# Side-chain substitutions in a minibinder against a biotin ligase

The target was biotin--[biotin carboxyl-carrier protein] ligase from Planctomycetales.

Target sequence: MNADDINVEDGGLPFDLERIIAETFVGEVDYHETVDSTNDVALAHCRRRAVDGPLLVLAAQQTRGRGRGANSWWSVAGSLTFSLIISPTGLGVSQERWPQASLTTGLSVCLALDHVVPGIRSALKWPNDVFLNGGKVCGILVEVAEGSTQSLVLGIGINVNNSFVDAPPELTTIATSLADATGREFDRTEVLIALLKQFETQFRRLAANDPQLPADWLQRCALRGLTVTIETPTHRTTGRCAGIDPQGALVLETVEGPERFFGGVITSFE

Starting binder: MAREFKTIEEVREAVEKVLEQYGRPPGNDSLPFSMAKSFLKEYENAAAAGKIDAEKERAAIAEIGELLNMADPPPPR

All structures and effects described here were computed, and none was measured experimentally.

1. The first variant changed binder aspartate 29 to asparagine and proline 32 to leucine. Loop residue Asp29 had no stable contact, while Pro32, in helix 2, grazed target Pro99 and Phe262. The pair was predicted to be strongly deleterious. No reliable pose emerged to explain why, and the starting design remained the incumbent.

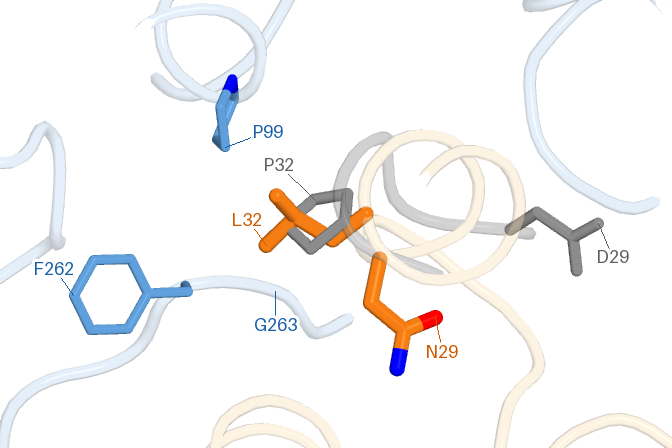
Proline 32 to leucine and aspartate 29 to asparagine near target Pro99, Phe262 and Gly263, with old side chains gray, new ones orange and target residues blue. These views use one predicted model apiece and draw its polar contacts as dashes; the description keeps to bonds found in a majority of the models.

2. Three substitutions came together: glutamine 21 to phenylalanine, phenylalanine 39 to arginine and alanine 71 to valine. Gln21 (helix 1) lay against target Pro233, which Ala71 (helix 3) brushed; Phe39 (helix 2) rested on target Gln95 and Thr149. The modelled interface improved, making this variant the incumbent. Phe21 covered target Glu231, Thr232, Pro233 and Val265, while Arg39 and Val71 made marginal contact. Binder Lys17 and Tyr22 gained hydrogen bonds to target Thr234 and Gly264, respectively. The ring's broader packing plausibly helped, though it was not tested alone.

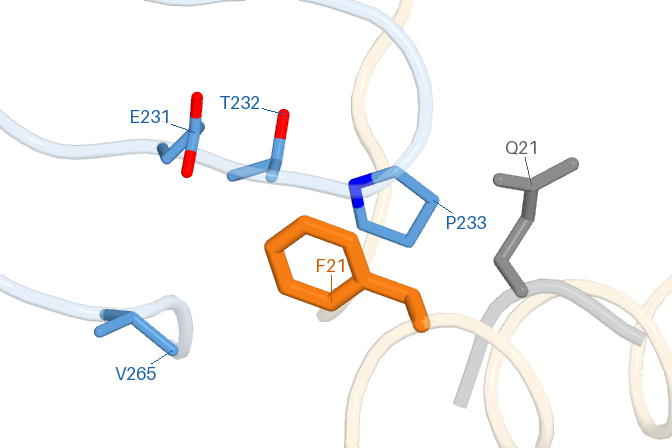
Glutamine 21 to phenylalanine, with target Glu231, Thr232, Pro233 and Val265.

3. Next came tyrosine 22 to histidine and methionine 70 to isoleucine. Tyr22 bonded to the target's Gly264 backbone and leaned on Val265; Met70, in helix 3, contacted target Pro99 and Phe262. The modelled interface deteriorated. His22 lost the bond and Ile70 lost Pro99, suggesting that both shorter side chains lacked reach.

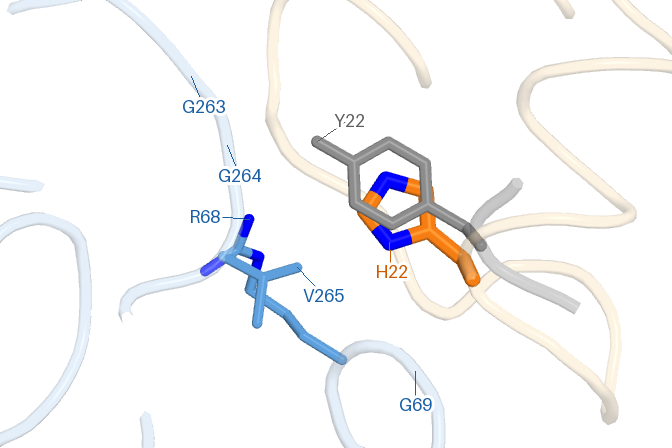
Tyrosine 22 to histidine, with target Gly263, Gly264 and Val265.

4. The binder's tail received aspartate 72 to asparagine and proline 76 to glutamine. Asp72 hydrogen-bonded to the side chain and backbone of target Thr234, and Pro76 lay on target Glu259. This combination was predicted to be deleterious. Both positions kept their contacts, and Gln76 added a backbone bond to target Pro258, but binder Lys17 lost its bond to Thr234. The contacts offered no clear explanation.

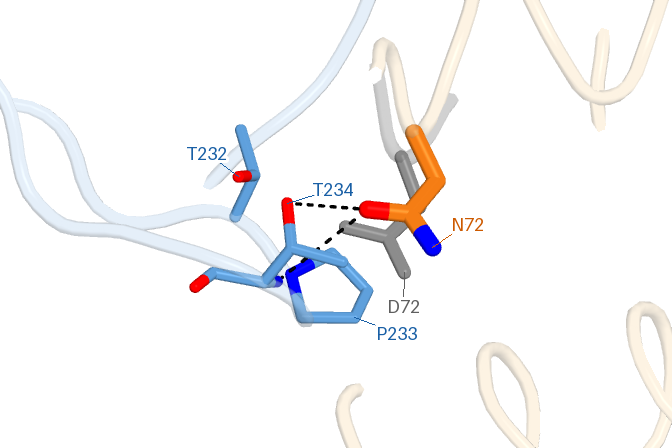
Aspartate 72 to asparagine, with target Thr232, Pro233 and Thr234.

5. This variant combined asparagine 28 to tyrosine with serine 34 to leucine. Loop residue Asn28 had no lasting partner, whereas Ser34, in helix 2, bonded to the backbone of target Val144. The modelled interface deteriorated sharply. Tyr28 reached target Pro127, Gly263 and Gly264, but leucine could not replace the serine's hydrogen bond and may have been too bulky beside the target strand.

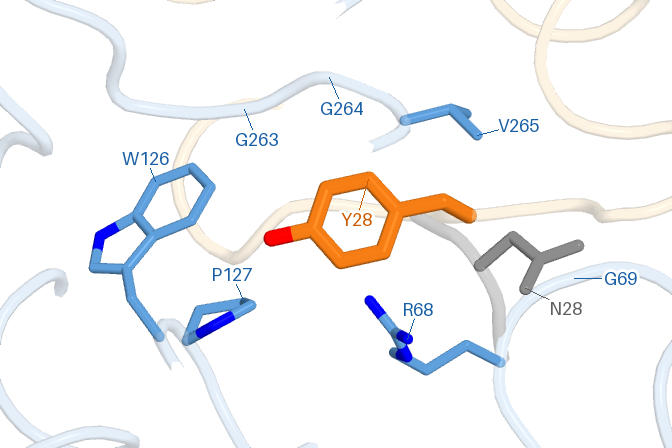
Asparagine 28 to tyrosine, with target Pro127, Gly263 and Gly264.

6. Tyrosine 22 to glutamate, serine 34 to asparagine and arginine 39 to asparagine were tested together. Tyr22 and Ser34 bonded to the target backbone at Gly264 and Val144, and Arg39 skimmed target Gln95 and Thr149. The set was predicted to be deleterious. Glu22 kept the bond without the ring's packing, Asn34 bonded to target Val142 instead, and Asn39 disengaged. Binder Ser38 also lost its bond to target Ala145, so helix 2 may have been less well seated.

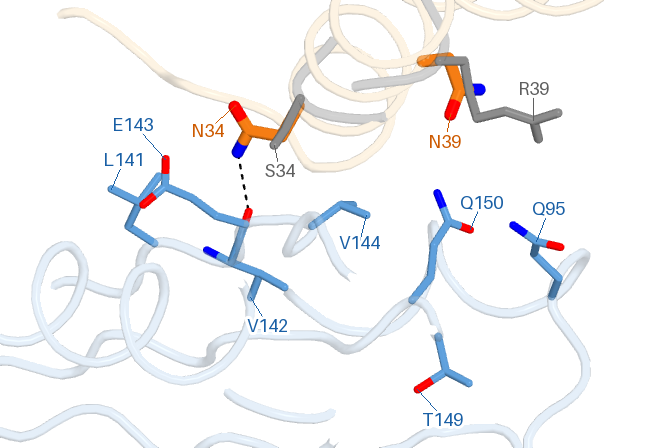
Serine 34 to asparagine and arginine 39 to asparagine, with target Gln95, Val142, Val144 and Thr149.

7. Glycine 23 to alanine, in helix 1, accompanied aspartate 29 to asparagine. Gly23 had no persistent contact, and Asp29 only grazed target Leu141. The pair was predicted to be beneficial and gave the new incumbent. Asn29, whose amide can donate hydrogen bonds, bonded to the backbone of target Gly264. Ala23 made no steady contact but may have stabilized its helix. In hindsight, Leu32 was the likelier problem in the first variant.

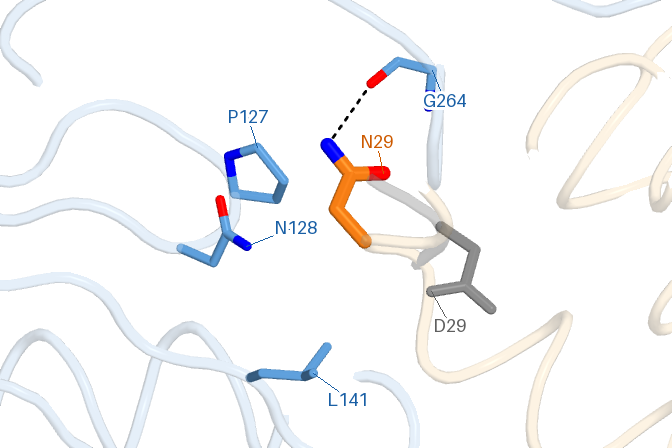
Aspartate 29 to asparagine, with target Leu141 and Gly264.

8. The next substitutions were leucine 31 to tyrosine and methionine 70 to valine. Leu31, in helix 2, sat against target Pro99, Val142 and Glu143, and Met70 spanned target Pro99 and Phe262. The modelled interface deteriorated greatly. Tyr31 contacted target Trp98, Pro99, Val144 and Leu152, while Val70 and binder Met35 both lost Pro99. The larger ring may have disturbed this nonpolar cluster.

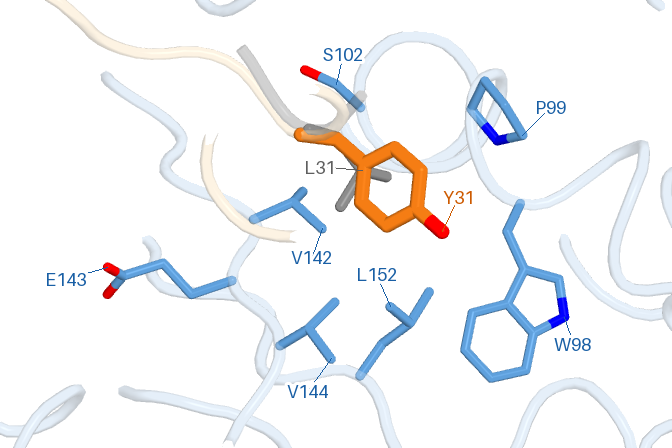
Leucine 31 to tyrosine, with target Trp98, Pro99, Val144 and Leu152.

9. Phenylalanine 21 to histidine was paired with proline 25 to isoleucine. Phe21 covered target Glu231 through Pro233 and Val265; loop residue Pro25 had no regular partner. The prediction was deleterious. His21 bonded to the Glu231 backbone but gave up Val265, which Ile25 now touched, and binder Lys17 and Asn29 lost their hydrogen bonds. A nonpolar ring probably suited this patch better.

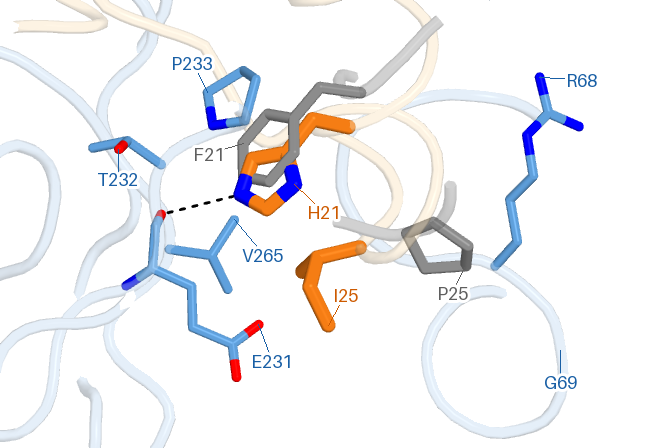
Phenylalanine 21 to histidine and proline 25 to isoleucine, with target Glu231, Pro233 and Val265.

10. This variant carried tyrosine 22 to arginine and proline 25 to alanine. Tyr22 bonded to target Gly264, while Pro25 held no steady contact. The modelled interface deteriorated. Arg22 found no stable partner, Ala25 scarcely met target Val265, and binder Asn29 lost its bond to Gly264. Flexible arginine apparently could not hold the tyrosine's position.

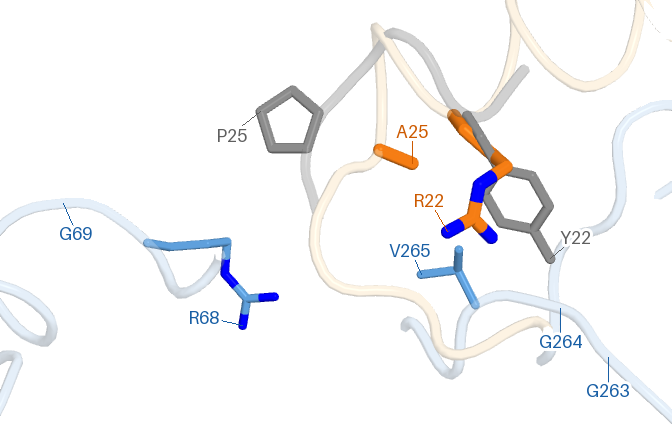
Tyrosine 22 to arginine and proline 25 to alanine, with target Gly264 and Val265.

11. Valine 18 to threonine, in helix 1, came with valine 71 to methionine. Val18 rested on target Pro233, and Val71 lightly touched target Thr232 and Pro233. The substitutions were predicted to be deleterious. Both new residues packed against Pro233, but binder Lys17 lost its contacts with target Pro233 and Thr234. Added polarity or bulk around the proline may have been responsible.

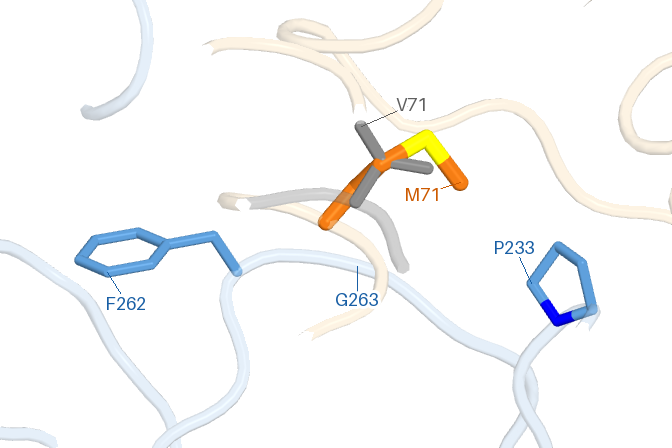
Valine 71 to methionine, with target Pro233, Phe262 and Gly263.

12. Asparagine 29 to histidine was combined with valine 71 to alanine. Asn29 bonded to target Gly264, and Val71 brushed target Thr232 and Pro233. The modelled interface deteriorated. His29 merely grazed target Asn128 and Leu141, and Ala71 kept faint contact with Pro233. The missing hydrogen bond was a plausible cause.

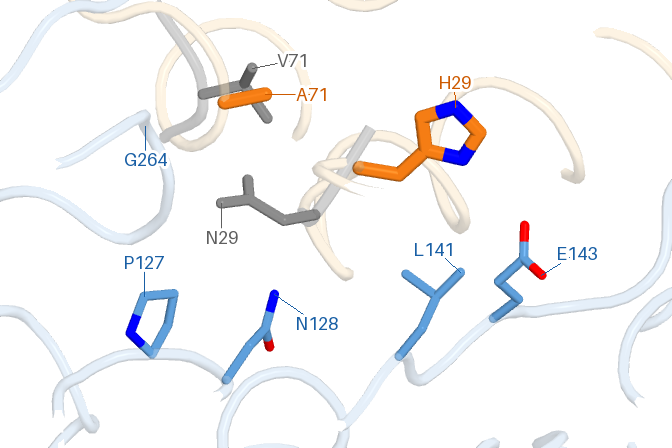
Asparagine 29 to histidine and valine 71 to alanine, with target Asn128, Leu141 and Gly264.

13. Leucine 31 to tyrosine was tried with methionine 70 to phenylalanine. Both original residues met target Pro99, with Leu31 also on target Val142 and Glu143 and Met70 on target Phe262. A strongly deleterious effect was predicted. Phe70 kept both partners and Tyr31 again reached target Trp98 and Leu152, while binder Met35 again lost Pro99. The shared tyrosine was the likeliest cause, although position 70 changed both times.

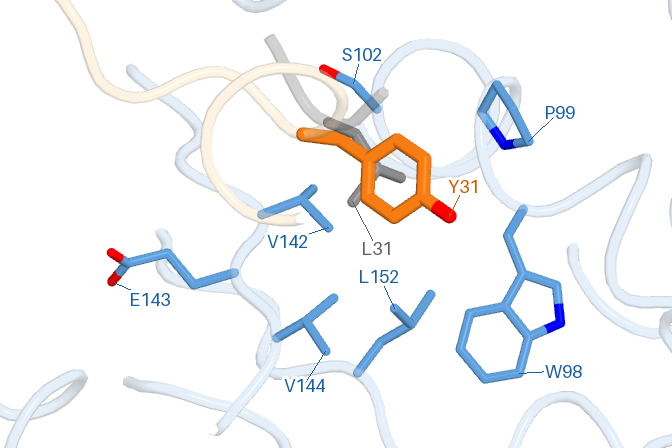
Leucine 31 to tyrosine, with target Trp98, Pro99, Val142 and Leu152.

14. Arginine 39 to phenylalanine and valine 71 to alanine restored two starting residues. In the incumbent, Arg39 hydrogen-bonded to target Gln95, and Val71 skimmed target Thr232 and Pro233. The modelled interface deteriorated severely, leaving no trustworthy pose. Ala71 had done less harm in variant 12, which cast suspicion on losing the arginine. Yet the starting design had docked with both residues, so the effect apparently depended on context.

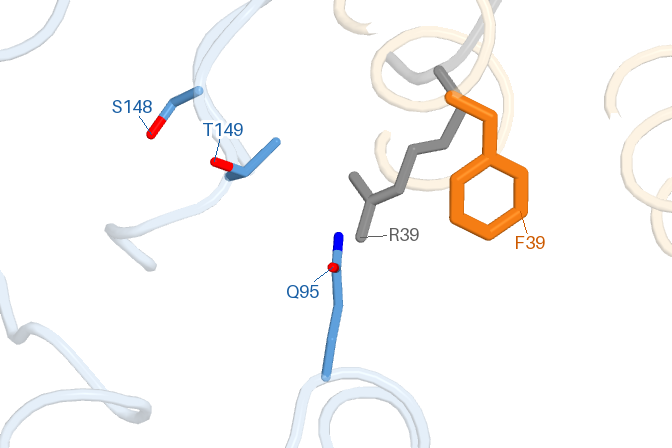
Arginine 39 to phenylalanine, with target Gln95, Ser148 and Thr149.

15. Proline 25 to histidine was joined by proline 74 to leucine. Pro25 lacked a steady partner, and Pro74, in the tail, grazed target His235. The modelled interface improved, and this variant became the incumbent. His25 and binder Asn28 packed against target Val265, while binder Asn29 moved its backbone bond from target Gly264 to Val142 and settled on Leu141. Leu74 still only grazed His235, so the rearranged loop seemed the likelier source of the gain.

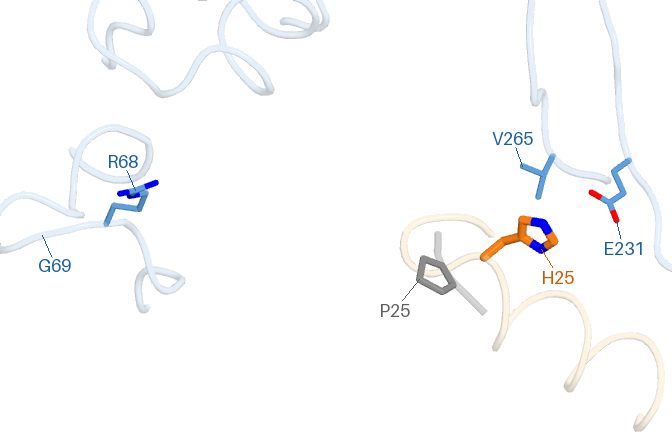
Proline 25 to histidine, with target Glu231 and Val265.

This variant was the best overall, with a confidently modelled interface predicted to be far better than the original. It carried the substitutions of variants 2, 7 and 15.

Final binder: MAREFKTIEEVREAVEKVLEFYARHPGNNSLPFSMAKSRLKEYENAAAAGKIDAEKERAAIAEIGELLNMVDPLPPR

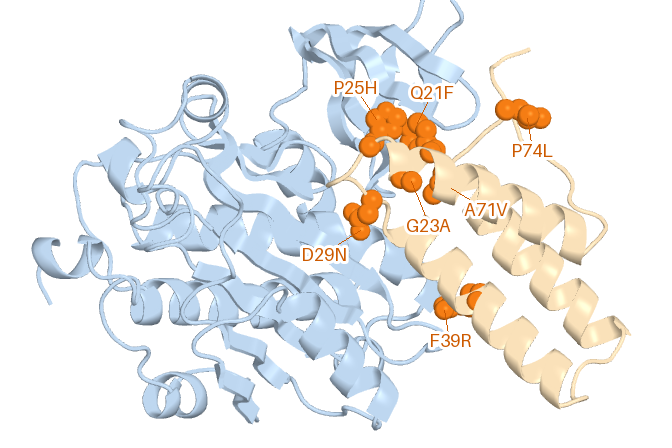
The final complex, with the target pale blue, the binder pale orange and side chains that differ from the start as orange spheres.

The predictions favored nonpolar packing in two regions. Binder Leu31, Met35 and Met70 gathered around target Pro99, while Val18 and Phe21 covered target Pro233, with Phe21 extending to Val265 alongside Tyr22 and His25. Around these, they favored hydrogen-bonding side chains of suitable length: Tyr22, Asn29, Ser34 and Ser38 for exposed target backbone, Lys17 and Asp72 for target Thr234, and Arg39 for target Gln95.

They disfavored variants with tyrosine at binder position 31, larger residues at 34, polar residues at 18 or 21, or replacements for Tyr22, Pro32, Arg39 and Met70. New contacts often failed to offset disturbed ones. Because substitutions were always tested in groups, each individual preference remained an inference.